Interviewer: The target is the Primosomal protein N' 3' DNA-binding domain-containing protein from Eubacteriales.

Its sequence is: MLIKVQFLKEDKPSGREYTYRSDVPVKVGDKVQINSSAKGIVTEIDVPEEEVAAFADKVKSIVGLVEESETNKE

The starting minibinder is: SENENSEEEEERIRKILEKIYSLYKATKSKEEARRLYEEKFPGLSSEAAENFVERLESGFDLEELFVMFLQDAAQ

Here is the predicted structure of the unmutated complex.
Amino acid sequence: MLIKVQFLKEDKPSGREYTYRSDVPVKVGDKVQINSSAKGIVTEIDVPEEEVAAFADKVKSIVGLVEESETNKE
Amino acid sequence: SENENSEEEEERIRKILEKIYSLYKATKSKEEARRLYEEKFPGLSSEAAENFVERLESGFDLEELFVMFLQDAAQ
Repeated sequence: MLIKVQFLKEDKPSGREYTYRSDVPVKVGDKVQINSSAKGIVTEIDVPEEEVAAFADKVKSIVGLVEESETNKE
Repeated sequence: SENENSEEEEERIRKILEKIYSLYKATKSKEEARRLYEEKFPGLSSEAAENFVERLESGFDLEELFVMFLQDAAQ
């Protein structure tokens, strides 16, 4: 699935949206891990493949959803 | 149509981005990196140059920068 992501800079959305592939279900507003240090917010899902047709084989995949720190006890 | 040269064009782009990346690492200057970007890619917008320099400052590596450059150029 193709999605659009806006990178986080100091925990705030910043800059333009970039297109990534996602192997996992995500929704608009989800925080995702882009690489070992960079995170982003999903701004669009189900992006048409036509938008990246010229470089489709180079579109990178997200690492996955960002896990919130949860050392809860319940 | 002469789209067949995409691999050679990608190599040229990648080498130029390497130079800009190395310049930034050596000087830590976004302004110098932006000027080199604009010099090497005069057909791209000022927004594309700003986007690239922001990614450099954020610490993205060359592979990631290359893919984002392709998206900027496709605008």

Designer: None of these binders has been made or tested, so all structures and outcomes are predictions.

Interviewer: Consider F to A at binder position 60. Does it raise, lower or preserve binding?

Designer: It lowers predicted binding. The binder's F60 sits in a loop and rests its ring against target F7 and A38. Alanine keeps no steady contact, probably because it is too short, and binder E57 loses its salt bridge to target K9. The starting design remains the template, the best design so far.

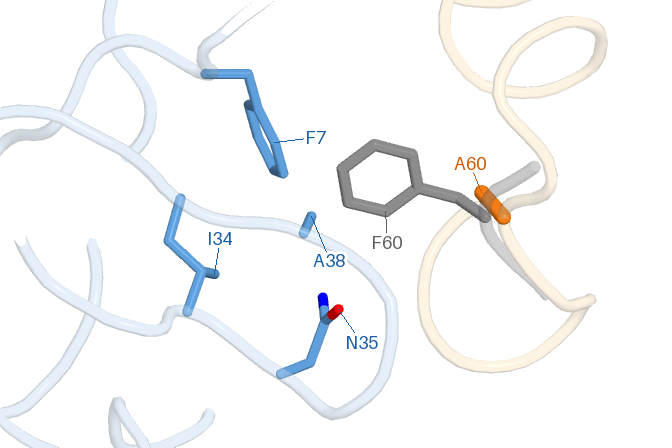
F to A at position 60, with the old side chain in gray, the new one in orange, and target F7, I34, N35 and A38 in blue. Here and below, any dashes link polar atoms that lie close in one sampled model; the text follows the consensus of the predictions, so the two can differ.

Interviewer: Does N to D at position 51, with M to G at position 68, tend to improve or spoil binding?

Designer: It seems to do neither in the prediction, so the template stays. In helix 3, binder N51 leans on target R16, which aspartate only grazes. In helix 4, glycine gives up most of methionine's contact with target F7 and Y18. New contacts may compensate, including a hydrogen bond from binder R55 to target Y18.

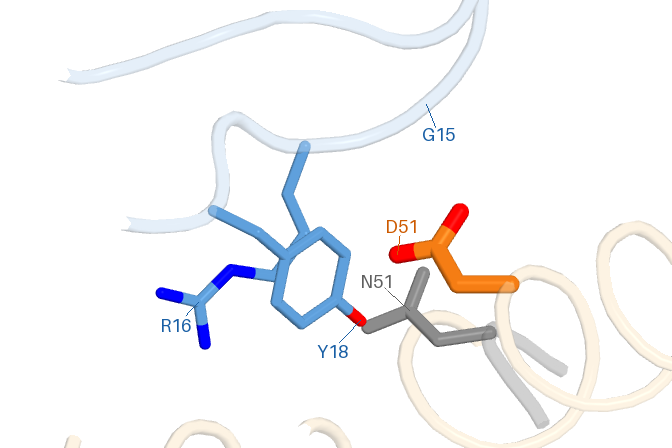
N to D at position 51, with target G15, R16 and Y18.

Interviewer: Would F to V at position 60 tighten or loosen the grip?

Designer: Loosen it, as modelled. Valine still reaches target F7 but loses A38. A small branched hydrophobic group apparently cannot span the surface that the ring covers.

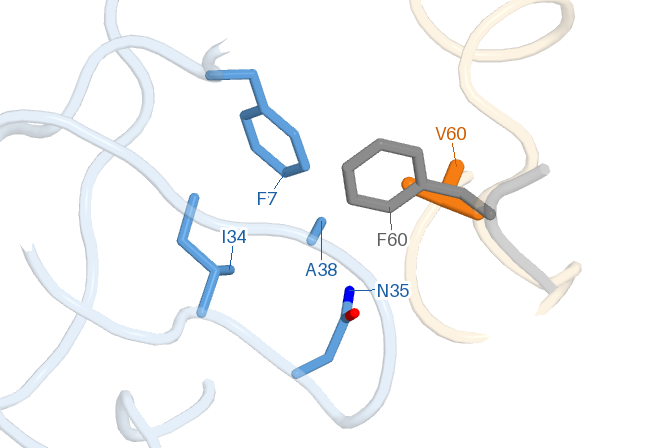
F to V at position 60, with target F7, I34, N35 and A38.

Interviewer: How does M to R at position 68 stack up against the template?

Designer: Behind it on predicted binding. Arginine stays against target Y18 and adds a hydrogen bond to Y20, but leaves F7, and binder E57 loses its salt bridge to target K9. Placing a charge among these aromatic rings may cost more than the hydrogen bond returns.

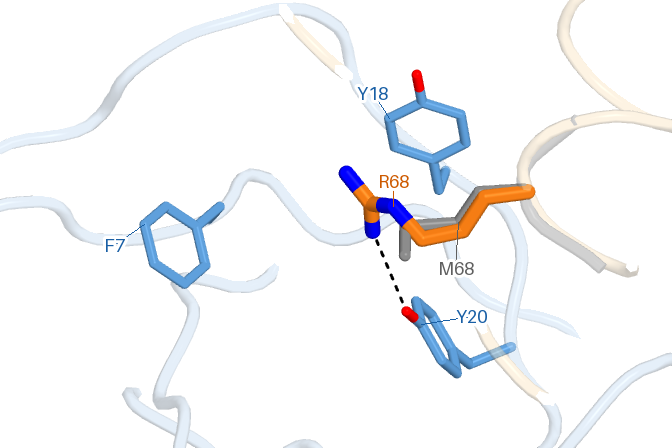
M to R at position 68, with target F7, Y18 and Y20.

Interviewer: With R to L at position 55 and M to S at position 68, does the design bind less well?

Designer: No, it is expected to bind about as well, and neither edit is carried forward. Both old side chains touch target F7 and Y18, while both new ones keep only Y18. Binder S58 now meets target F7 and binder F60 reaches target I34, which may offset the loss.

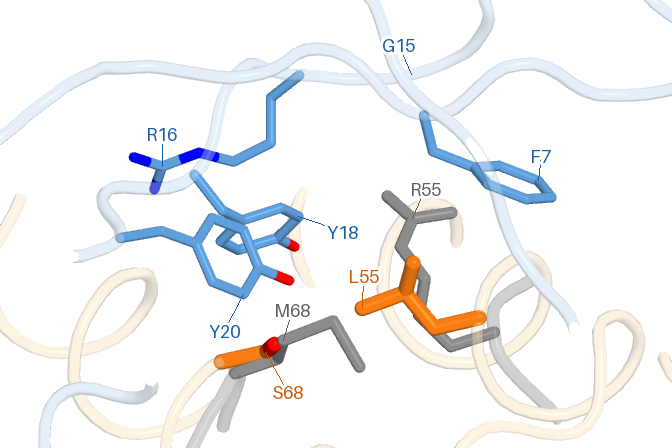
R to L at position 55 and M to S at position 68, with target F7, R16, Y18 and Y20.

Interviewer: Consider A to G at position 74. What happens to binding?

Designer: It drops in the prediction. Binder A74, at the end of helix 4, sets its methyl group against target F55. Glycine loses that contact, and binder E10 no longer lies against target K58. Glycine's flexibility could also fray the helix end.

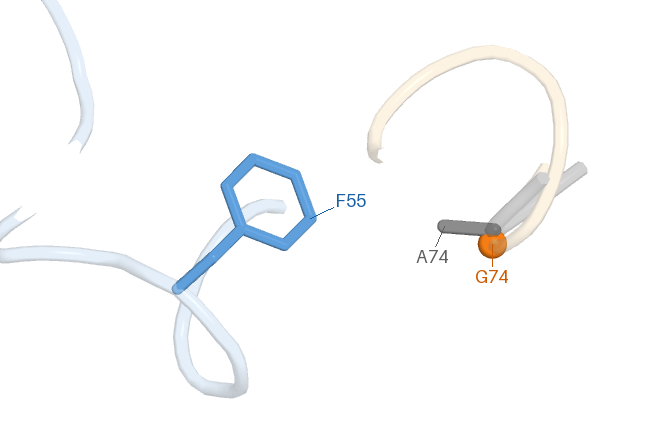
A to G at position 74, with target F55.

Interviewer: Does R to L at position 55, on its own, improve or spoil binding?

Designer: It improves computed binding, and this becomes the template. From helix 3, leucine touches target F7 and Y18 just as arginine does, so the contacts alone don't explain the gain. An uncharged hydrophobic side chain may be easier to bury against those rings. The result also suggests that serine at position 68 cancels this benefit in the earlier pair.

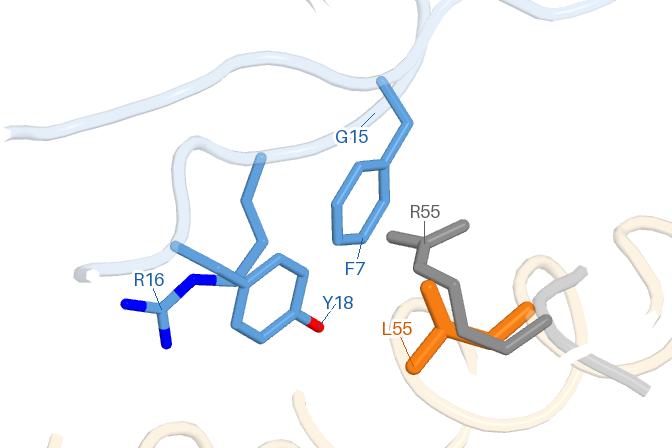
R to L at position 55, with target F7, G15, R16 and Y18.

Interviewer: Would F to Y at position 60 tighten or loosen the grip?

Designer: The predicted grip loosens. Tyrosine hydrogen-bonds to target Y20 and lies against I34 and A38, but both it and binder M68 lose touch with target F7. Accommodating the hydroxyl seems to draw the ring away from its aromatic partner.

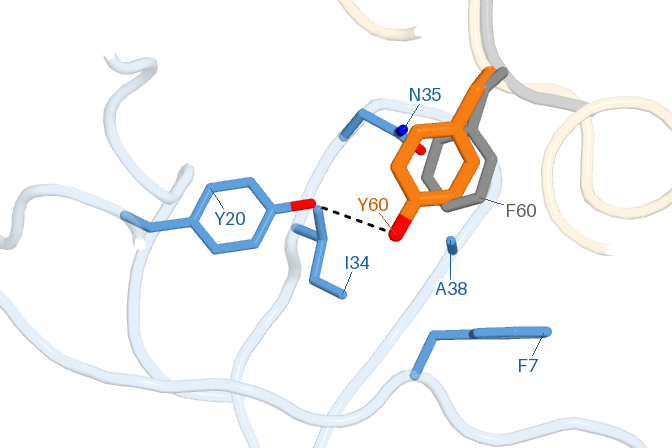
F to Y at position 60, with target F7, Y20, I34 and A38.

Interviewer: How does E to K at position 32, with E to M at position 54, compare with the template?

Designer: It comes out ahead on predicted binding, and both edits join the template. Position 32, in helix 2, has no steady target contact either way. In helix 3, position 54 trades a salt bridge with target K9 for packing against F7, K9 and S14. Binder S58 also meets target F7 as binder M68 leaves it, and binder N51 shifts from target R16 to a hydrogen bond with Y18. Methionine looks the likelier contributor, but this step cannot separate the edits.

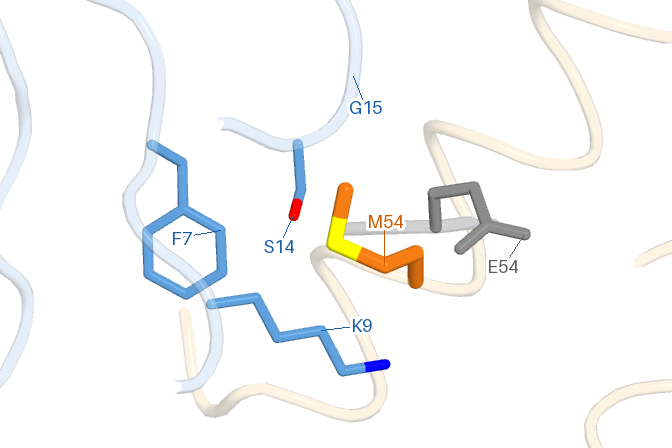
E to M at position 54, with target F7, K9, S14 and G15.

Interviewer: On this template, does F to A at position 60 bind less well?

Designer: Yes, far less well, as modelled. Alanine loses target F7 and A38 and merely brushes N35. The losses spread: binder S58 leaves target F7, binder L55 leaves target Y18, and binder Q71 loses its backbone hydrogen bond to target R16. The ring may help seat the surrounding interface.

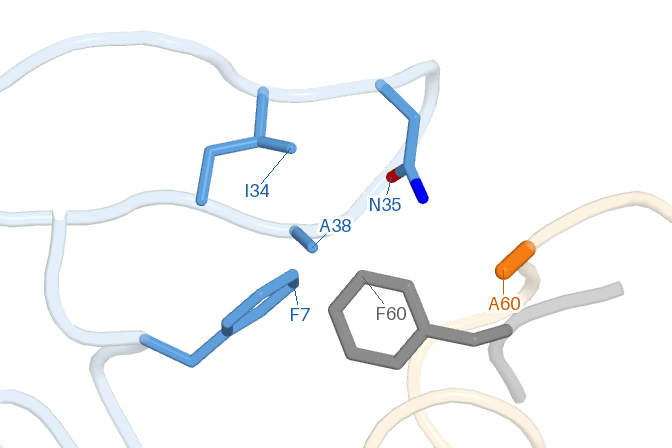
F to A at position 60, with target F7, I34, N35 and A38.

Interviewer: Consider N to D at position 51 by itself. Is binding raised, lowered or preserved?

Designer: Lowered, in the prediction. Aspartate keeps the hydrogen bond to target Y18, adds packing there, and bonds to the backbone of target R16. Those contacts don't explain the decline, though stripping water from a charged group could be a hidden cost on this template.

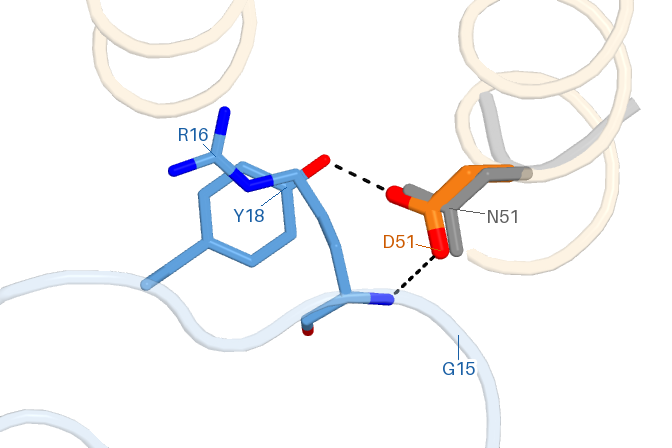
N to D at position 51, with target G15, R16 and Y18.

Interviewer: Does N to F at position 5 tend to help or hurt?

Designer: It seems to do neither to computed binding, so it is not kept. Binder N5, in helix 1, has no steady contact, and phenylalanine only skims target F55, probably too lightly to matter.

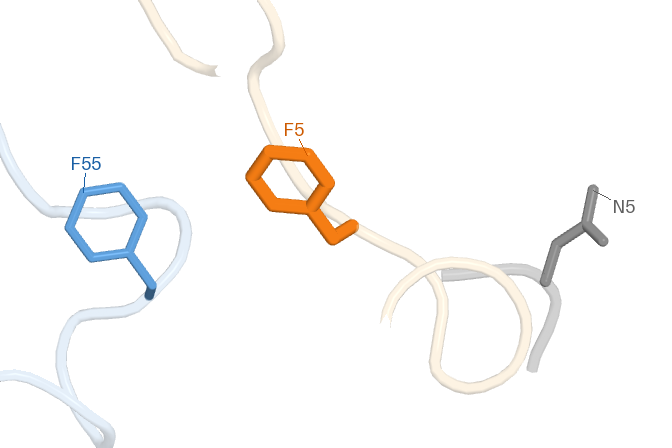
N to F at position 5, with the old binder laid onto the new pose beside target F55.

Interviewer: Would M to E at position 54 tighten or loosen the grip?

Designer: Loosen it greatly, by prediction. Glutamate gives up the packing against target F7, K9 and S14 and scarcely reaches K9. Binder N51 and Q71 lose hydrogen bonds to target Y18 and R16, respectively. Because binder K32 stays, this step isolates methionine's value. Its flexible nonpolar chain seems to suit this patch better than an acid, even beside a lysine.

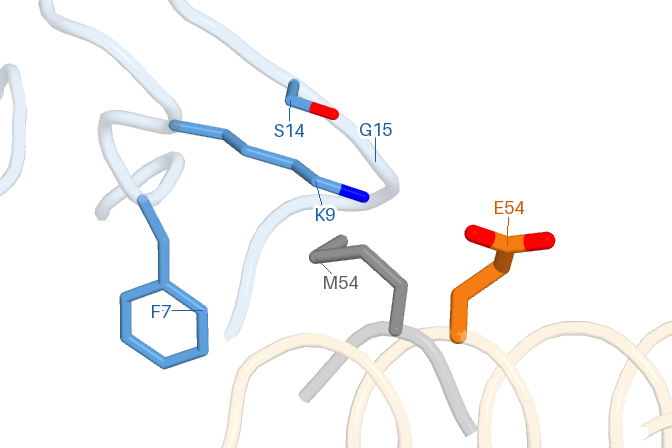
M to E at position 54, with target F7, K9, S14 and G15.

Interviewer: How does N to W at position 51 stack up?

Designer: Far behind the template on predicted binding. Tryptophan keeps a hydrogen bond to target Y18 and spreads over S14, G15 and Y18. Meanwhile binder M54 loses target S14 and binder L55 loses target Y18, so the large ring probably crowds out useful neighbors.

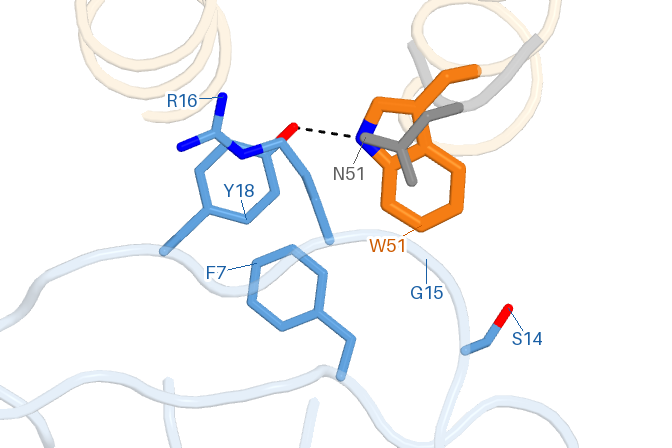
N to W at position 51, with target F7, S14, G15, R16 and Y18.

Interviewer: Does the variant with F to N at position 60 bind less well?

Designer: Yes, it is expected to bind much less well. Asparagine hydrogen-bonds to target N35 but abandons F7 and A38, and binder S58 also leaves target F7. A polar bond appears to be a poor exchange for the ring's hydrophobic contact.

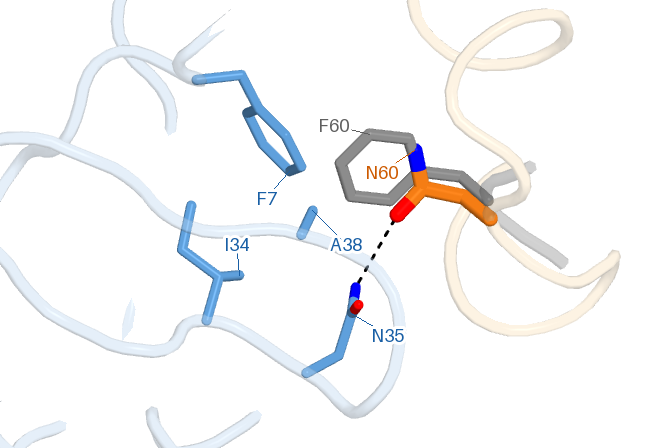
F to N at position 60, with target F7, I34, N35 and A38.

Interviewer: Consider N to D at position 51 with S to A at position 58. Which way does binding move?

Designer: Down, as computed. Aspartate again bonds to target Y18 and the R16 backbone, and alanine, in helix 3, touches target F7 as serine does. Binder E57 loses its salt bridge to target K9. The decline matches that of aspartate alone, so alanine offers no evident rescue.

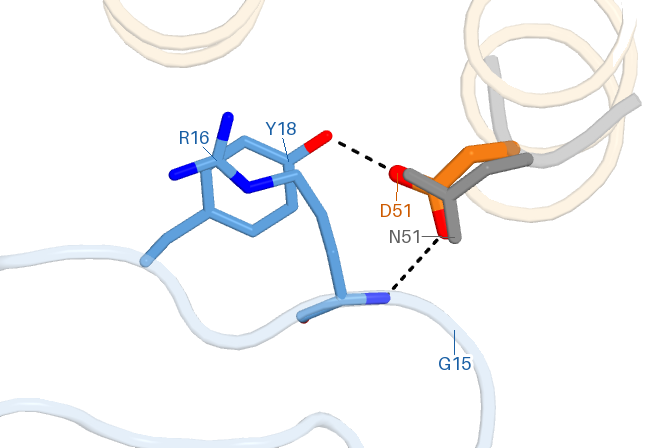
N to D at position 51, with target G15, R16 and Y18.

Interviewer: Does S to A at position 58, with E to D at position 64, improve or spoil binding?

Designer: It spoils predicted binding. Alanine still meets target F7. In helix 4, the shorter acid keeps its hydrogen bond to target N35 and gains a salt bridge to target K60, but no longer nestles against N35. That loss, or aspartate's weaker preference for helices, could matter, though neither edit is isolated.

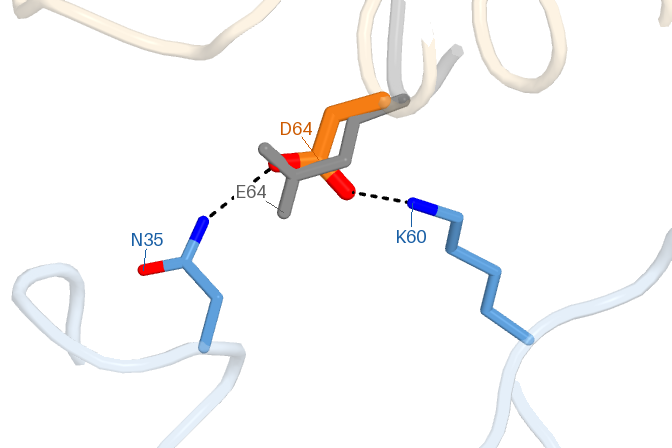
E to D at position 64, with target N35 and K60.

Interviewer: Would S to G at position 58 tighten or loosen the grip?

Designer: Likely neither, as modelled, so serine stays. Glycine only grazes target F7, and binder L55 loses that ring. A new backbone hydrogen bond from binder G59 to target N35 may make up the difference.

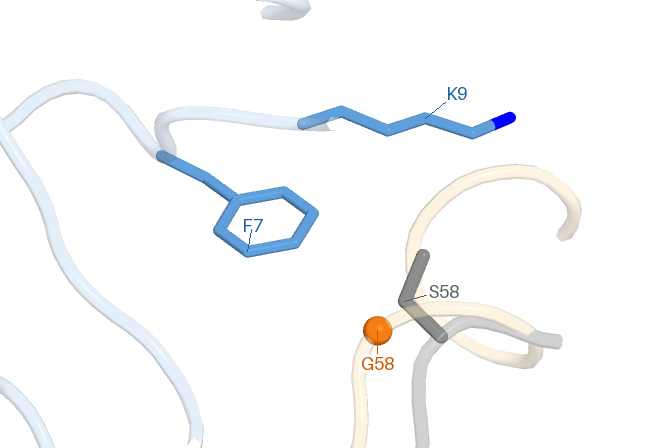
S to G at position 58, with target F7 and K9.

Interviewer: How does E to D at position 57 compare with the template?

Designer: Roughly level on predicted binding, and the template is unchanged. Either acid reaches from helix 3 to form a salt bridge with target K9. Binder L55 loses target F7, while binder S58 and G59 gain hydrogen bonds to target K9 and N35, respectively.

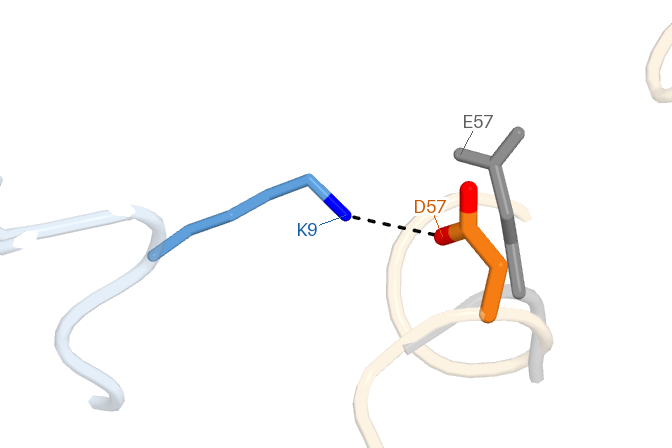
E to D at position 57, with target K9.

Interviewer: Which design is best overall?

Designer: The one carrying E to K at position 32, E to M at position 54 and R to L at position 55. It is predicted to bind far better than the start, with a confidently modelled interface.

Its sequence is: SENENSEEEEERIRKILEKIYSLYKATKSKEKARRLYEEKFPGLSSEAAENFVMLLESGFDLEELFVMFLQDAAQ

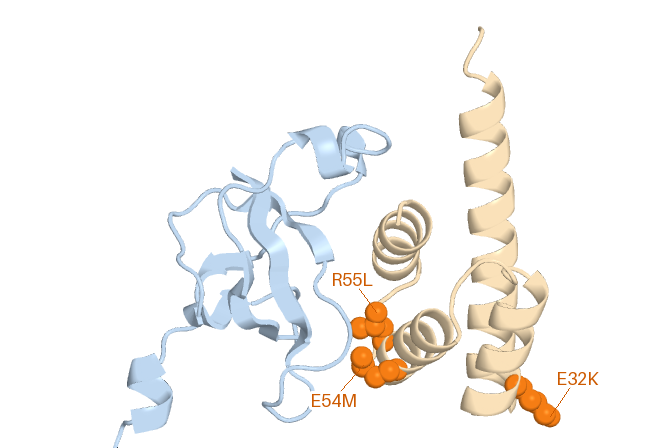
The whole final complex, with the target in pale blue, the binder in pale orange, and side chains that differ from the start as orange spheres.

Interviewer: What does this target want from a binder?

Designer: The predictions favor hydrophobic cover over target F7 and Y18. That means methionine at binder position 54, leucine at 55 and phenylalanine at 60, where alanine, valine, tyrosine and asparagine all fall short. Along helix 4, binder M68 meets target Y18, binder L70 meets target F55, and binder F66 and V67 lie against target K58.

Polar contacts surround that patch. At binder position 51, a small neutral asparagine bonding to target Y18 is favored over aspartate or tryptophan. Binder E10, E57, E63 and D72 pair with target K58, K9, K60 and R16, respectively, while binder E64 bonds to target N35 and binder Q71 to target R16 and T19. Most of these are never edited alone, so their individual worth is uncertain, though either acid serves at 57.

The predictions also argue against charged side chains at binder positions 54 and 55, arginine at 68 and glycine at 74. Above all, they favor keeping the packing around target F7 over trading it for an extra hydrogen bond.